# Substitutions in a nanobody against a Photobacterium regulator

The target, a putative transcriptional regulator from Photobacterium: MSEQSDSSINKFVDVYSKLSKHNLADLRAIYHQDIIFEDPAHRVVGWQNLDDYFNRLFKSVKECQFEIHETCFQQDTAYVQWTMTFSHPRLSGGKAREVKGCSCLKYRDGLVIYHRDYFDLGEMLYEGIPLVGGLIRRLKENL

The starting nanobody: EVQLVESGGGVVQPGGSLRLSCVASRIIVSDSNMAWYRQTPGNQRDWLATITNLGYLNYADSVKGRFTVSRDNAKNTVYLQMNSLRPEDTALYYCRDLYNNYWGQGTLVTVSS

The site combines the target's N-terminal tail, helical stretches around Lys11 and Ala29, and the Asp109–Gly110 loop leading into strand residue Leu111. The nanobody lays CDR2 across the helices, while its framework residues Tyr37 and Trp47 join Thr50 and Arg96 around target Asp109. Numbering runs sequentially along each chain and follows no antibody scheme.

All structures and binding outcomes here are computed predictions, with no assay behind them. Each candidate makes one substitution in the template, the best nanobody so far.

## 1. Asp31 to Gln

Asp31, in CDR1, hydrogen-bonds through its backbone to target Arg28. With Gln, predicted affinity is essentially unchanged, and the template stays. Gln31 only grazes Arg28, so neither that bond nor the negative charge seems essential.

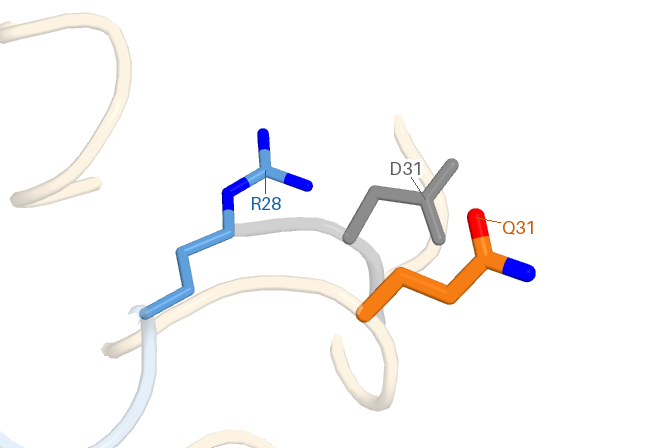
Asp31 (gray) to Gln (orange), with target Arg28 (blue). Here and below, any dashes link polar atoms that lie close in one sampled model; the text counts only contacts that most of the models share.

## 2. Asn53 to Asp

In CDR2, Asn53 rests against target Ala29 and hydrogen-bonds to its backbone. The Asp candidate underperforms in silico. It has no reliable pose, but a carboxylate cannot donate a hydrogen bond as the amide can, and may sit poorly beside a backbone carbonyl.

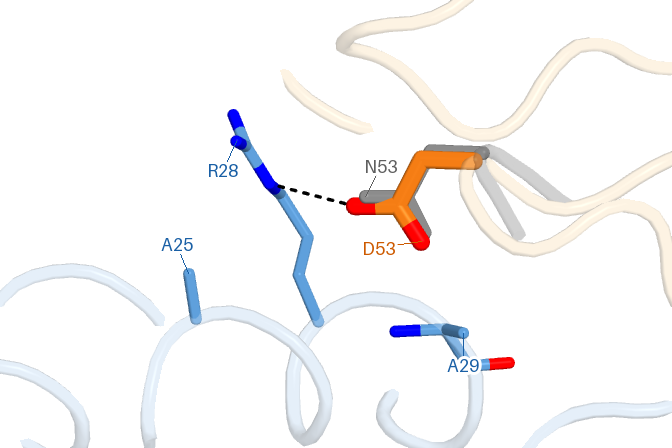
Asn53 to Asp, with target Ala25, Arg28 and Ala29.

## 3. Leu98 to Asp

Leu98, in CDR3, lightly brushes target Gln33 and Leu111. Predicted affinity decreases sharply with Asp. No dependable pose emerges, though an acid near target Asp109 and the hydrophobic Leu111 could suffer both repulsion and loss of hydration.

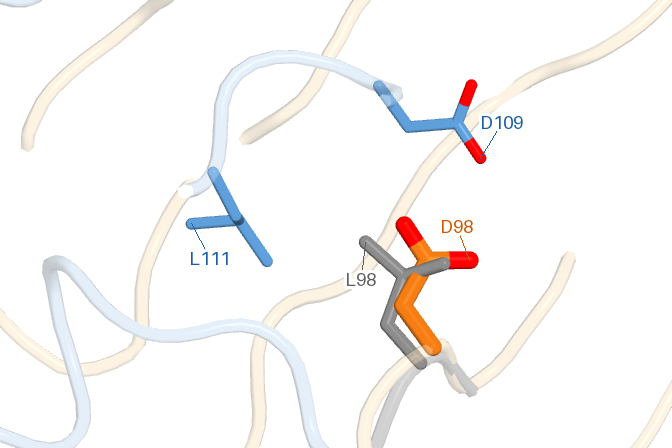
Leu98 to Asp, laid onto the template's pose, with target Asp109 and Leu111.

## 4. Asn33 to Lys

Asn33, in CDR1, hydrogen-bonds to the backbone of target Arg28 and lies against Leu111. The Lys candidate is predicted to bind far more weakly. Its placement is uncertain; a long, charged side chain probably cannot fit where the short amide meets the target backbone.

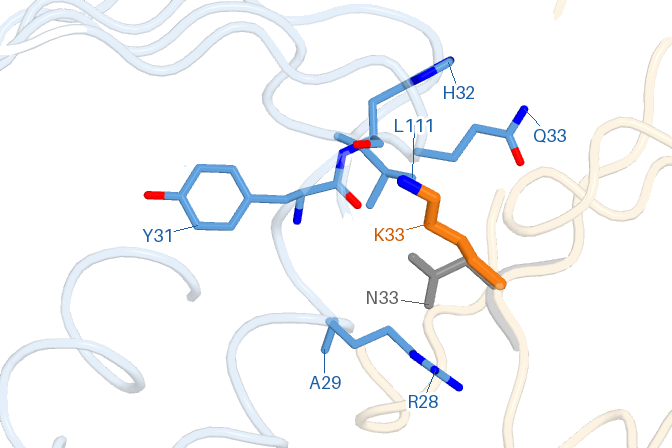
Asn33 to Lys, laid onto the template's pose, with target residues including Arg28 and Leu111.

## 5. Tyr56 to Leu

Tyr56, in CDR2, leans on target Lys11 and Val15 and hydrogen-bonds to Asp14. Leu performs about as well in silico and is not adopted. It keeps only the Lys11 contact, suggesting that the bond to Asp14 contributes little.

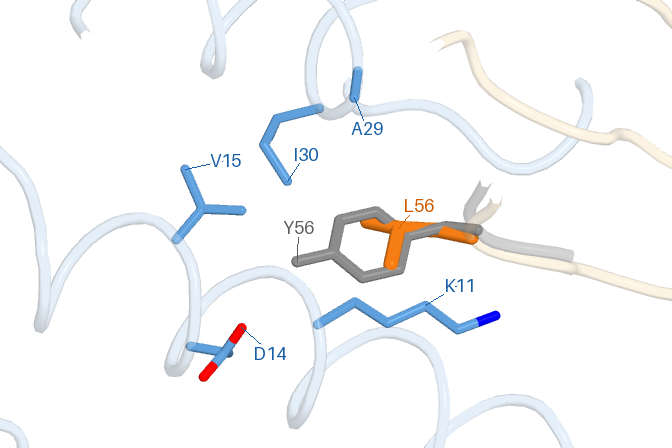
Tyr56 to Leu, with target residues including Lys11, Asp14 and Val15.

## 6. Tyr99 to Ser

Tyr99, in CDR3, hydrogen-bonds to target Arg28 and packs against both it and the target's own Trp47. Predicted affinity increases, and this candidate becomes the template. Ser99 merely skims target Arg28 and Gln33, so the contacts do not explain the gain. Perhaps accommodating the ring costs more than its interactions return.

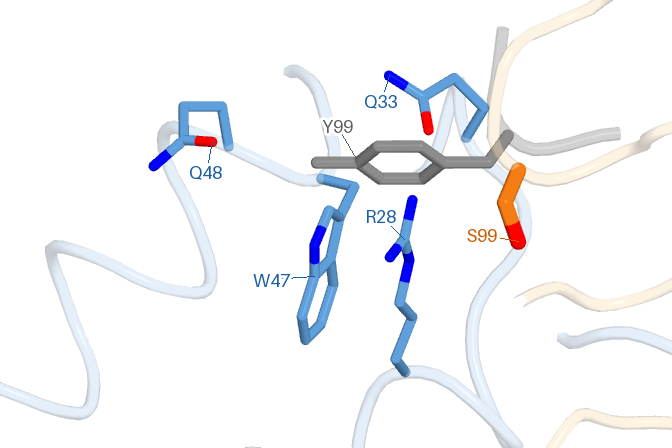
Tyr99 to Ser, with target Arg28, Gln33, Trp47 and Gln48.

## 7. Thr52 to Phe

Thr52, in CDR2, sits against target Ala29. Phe brings a large decrease in predicted affinity. The complex cannot be modelled reliably, but the likely problem is space: a threonine that already reaches the alanine leaves little room for a ring.

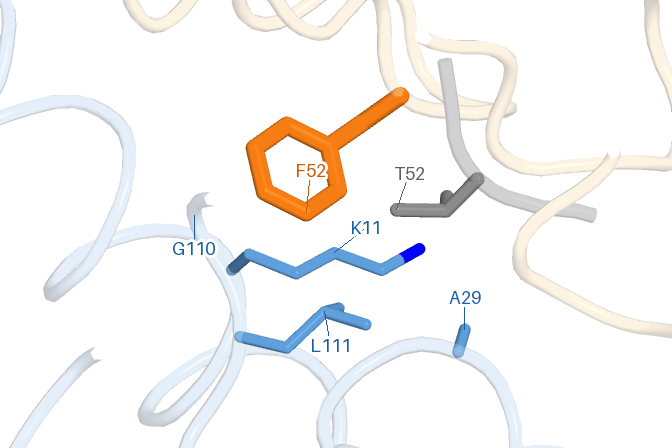
Thr52 to Phe, with target Lys11, Ala29, Gly110 and Leu111.

## 8. Leu98 to Ile

In the current template, Leu98 packs against target Leu111. Ile makes no appreciable difference in silico, so Leu stays. The isomer preserves that contact, consistent with a position that accepts either shape of a sizeable aliphatic side chain.

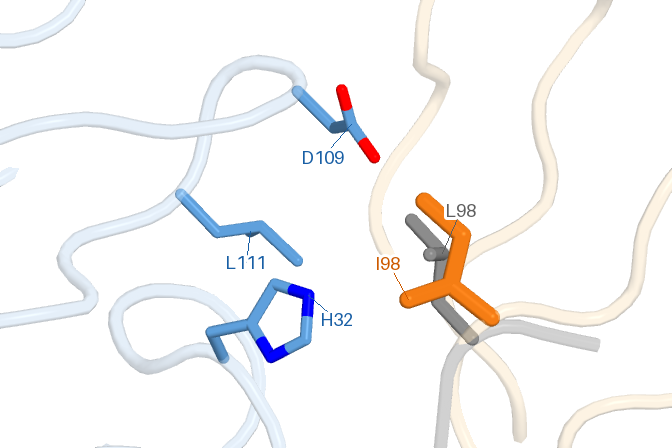
Leu98 to Ile, with target His32, Asp109 and Leu111.

## 9. Tyr56 to Trp

Tyr56 still touches target Lys11 and Val15 and bonds to Asp14. The Trp candidate is predicted to bind more tightly and takes over as template. The indole gives up Asp14 but spans Lys11, Val15, Ala29 and Ile30, bridging both helical stretches. That broader nonpolar coverage plausibly outweighs the losses nearby: binder Asn53 no longer packs against target Ala29, and the backbone of binder Leu57 loses its hydrogen bond to target Lys11.

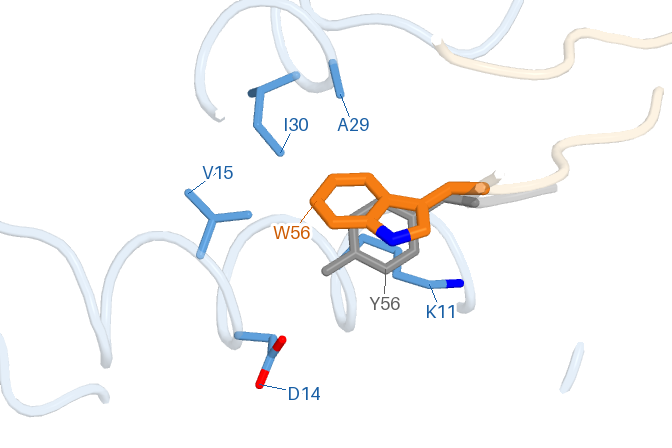
Tyr56 to Trp, with target Lys11, Asp14, Val15, Ala29 and Ile30.

## 10. Thr50 to Asn

Thr50, in CDR2, hydrogen-bonds to the backbone of target Asp109. With Asn, predicted affinity decreases. The bond survives, but other contacts shift. Binder Leu57 and Asn58 gain hydrogen bonds to target Lys11, and binder Lys64 forms a salt bridge with target Glu3. Meanwhile Asn58 loses its bond to target Gly110, and binder Leu98 its packing against Asp109. A close fit on this loop may matter more than added polar contacts elsewhere.

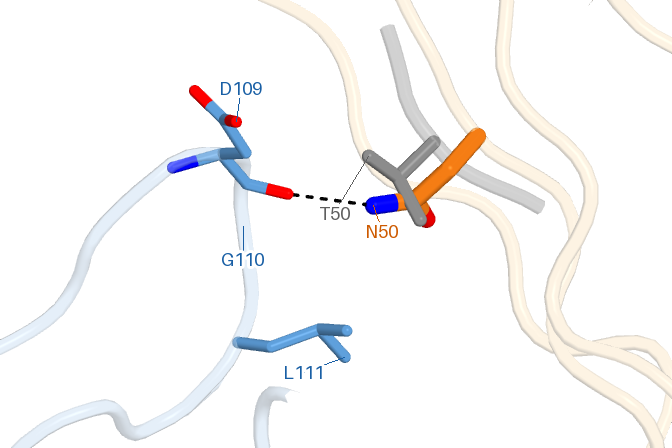
Thr50 to Asn, with target Asp109, Gly110 and Leu111.

## 11. Leu98 to Thr

Leu98 now lies against target Asp109. The Thr candidate underperforms in silico by a wide margin. Thr98 makes only glancing contact with target Gln33 and Leu111. Since Ile is also beta-branched and is tolerated, smaller size and added polarity are likelier causes than branching.

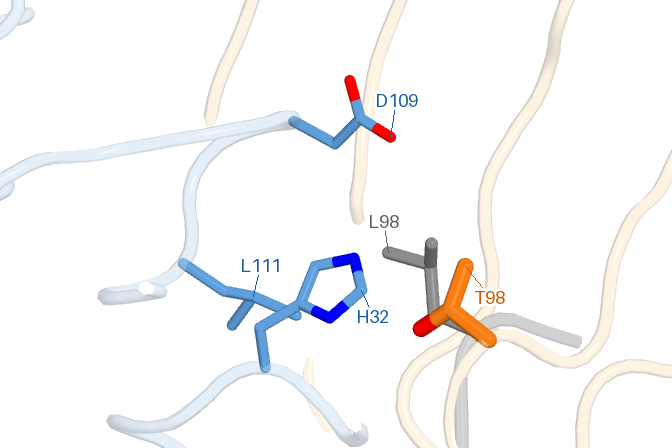
Leu98 to Thr, with target His32, Asp109 and Leu111.

## 12. Asn58 to Asp

Asn58, in CDR2, rests on target Gly110 and hydrogen-bonds to its backbone and to Ser8. Predicted affinity decreases steeply. Asp58 keeps the packing and the Ser8 bond, and binder Leu57 regains its bond to target Lys11, but the Gly110 hydrogen bond disappears. The likely cost is a negative charge held against the loop without adequate partners.

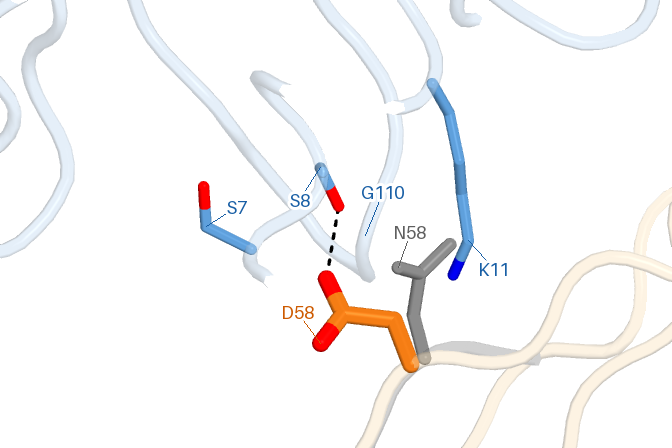
Asn58 to Asp, with target Ser7, Ser8, Lys11 and Gly110.

## 13. Asn53 to Leu

In this template, Asn53 scarcely reaches target Arg28 and Ala29. Leu leaves predicted binding about level and is not carried forward. It packs against both residues, and the backbone of binder Ser99 gains a hydrogen bond to Arg28, yet these additions bring no evident benefit.

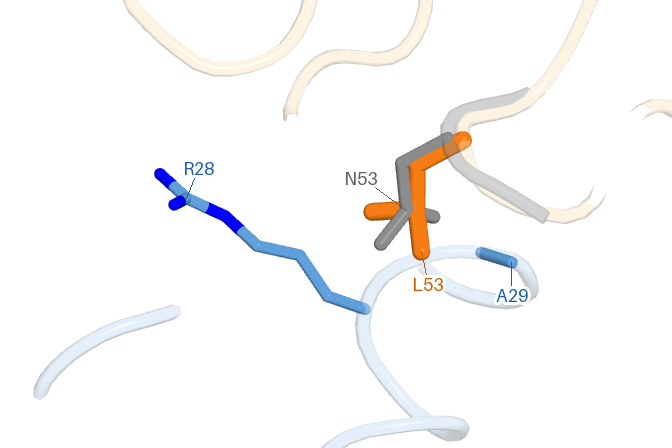
Asn53 to Leu, with target Arg28 and Ala29.

## 14. Asn58 to Phe

The template's Asn58 bonds to target Ser8 and the backbone of Gly110, on which it also rests. Phe outperforms it in silico, giving a new template. The ring lies against target Asp6, Ser8 and Gly110. Alongside it, the backbone of binder Leu57 hydrogen-bonds with Asp6, including a main-chain pairing, and binder Tyr59 meets target Ser5. Engaging the tail appears to repay the loss of the amide's bonds, and of two contacts with target Asp109: the hydrogen bond from binder Trp47 and the packing of binder Leu98.

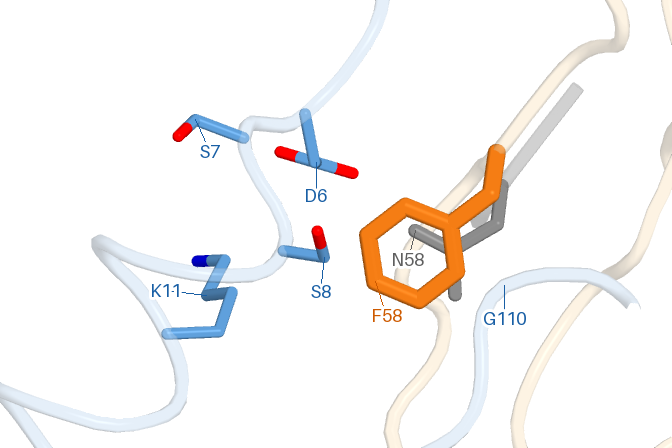
Asn58 to Phe, with target Asp6, Ser7, Ser8, Lys11 and Gly110.

## 15. Asn100 to Leu

Asn100, in CDR3, has only marginal contact with target Arg28. Predicted affinity holds steady with Leu, and the template stands. Leu100 is just as peripheral, which probably explains the indifference, although binder Phe58 picks up contact with target Lys11.

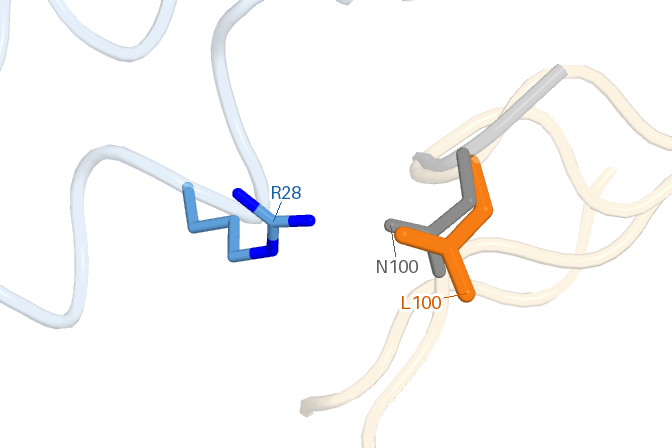
Asn100 to Leu, with target Arg28.

## 16. Leu98 to Asp

This substitution recurs with Trp56, Phe58 and Ser99 in the binder, where Leu98 just brushes target His32, Gln33, Asp109 and Leu111. The candidate is predicted to bind much more weakly. Again there is no trustworthy pose, and the gains elsewhere apparently cannot offset an acid near Asp109.

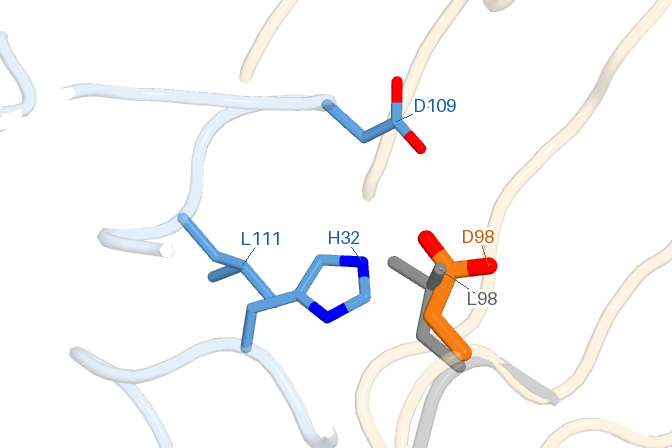
Leu98 to Asp, laid onto the template's pose, with target His32, Asp109 and Leu111.

## 17. Thr52 to Trp

Thr52 remains against target Ala29. In silico, Trp underperforms severely. Its pose is unresolved, but the result echoes Phe at this position and supports the inference that the space is too tight for an aromatic ring.

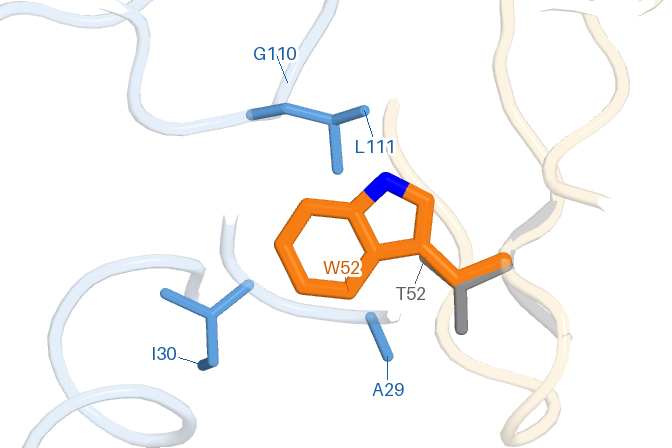
Thr52 to Trp, laid onto the template's pose, with target Ala29, Ile30, Gly110 and Leu111.

## The resulting design

The best nanobody overall: EVQLVESGGGVVQPGGSLRLSCVASRIIVSDSNMAWYRQTPGNQRDWLATITNLGWLFYADSVKGRFTVSRDNAKNTVYLQMNSLRPEDTALYYCRDLSNNYWGQGTLVTVSS

It carries Tyr56 to Trp, Asn58 to Phe and Tyr99 to Ser. Its interface is modelled with confidence, and it is predicted to bind far more tightly than the starting design.

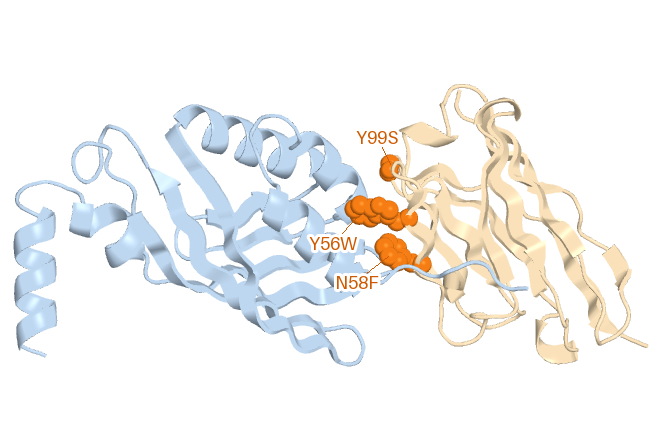
The final complex, with the target pale blue, the nanobody pale orange and its substituted side chains as orange spheres.

## What this target wants from a binder

The predictions favor large aromatics at two CDR2 positions: Trp56 bridging the target's helical stretches, and Phe58 between its tail and Gly110. These accompany a retained polar core, in which binder Asn33 and Thr50 bond to the target backbone at Arg28 and Asp109, respectively. Binder Tyr37 and Arg96 also hold Asp109, by hydrogen bond and salt bridge, though no candidate tests them.

Elsewhere on the binder, the predictions favor a compact Thr at 52, Ser over Tyr at 99, and Leu or Ile at 98, a position more sensitive than its light contacts suggest. Gln at 31 and Leu at 53 or 100 make little difference. They argue for avoiding Asp at 53, 58 or 98, Lys at 33, Asn at 50, Thr at 98 and aromatic bulk at 52.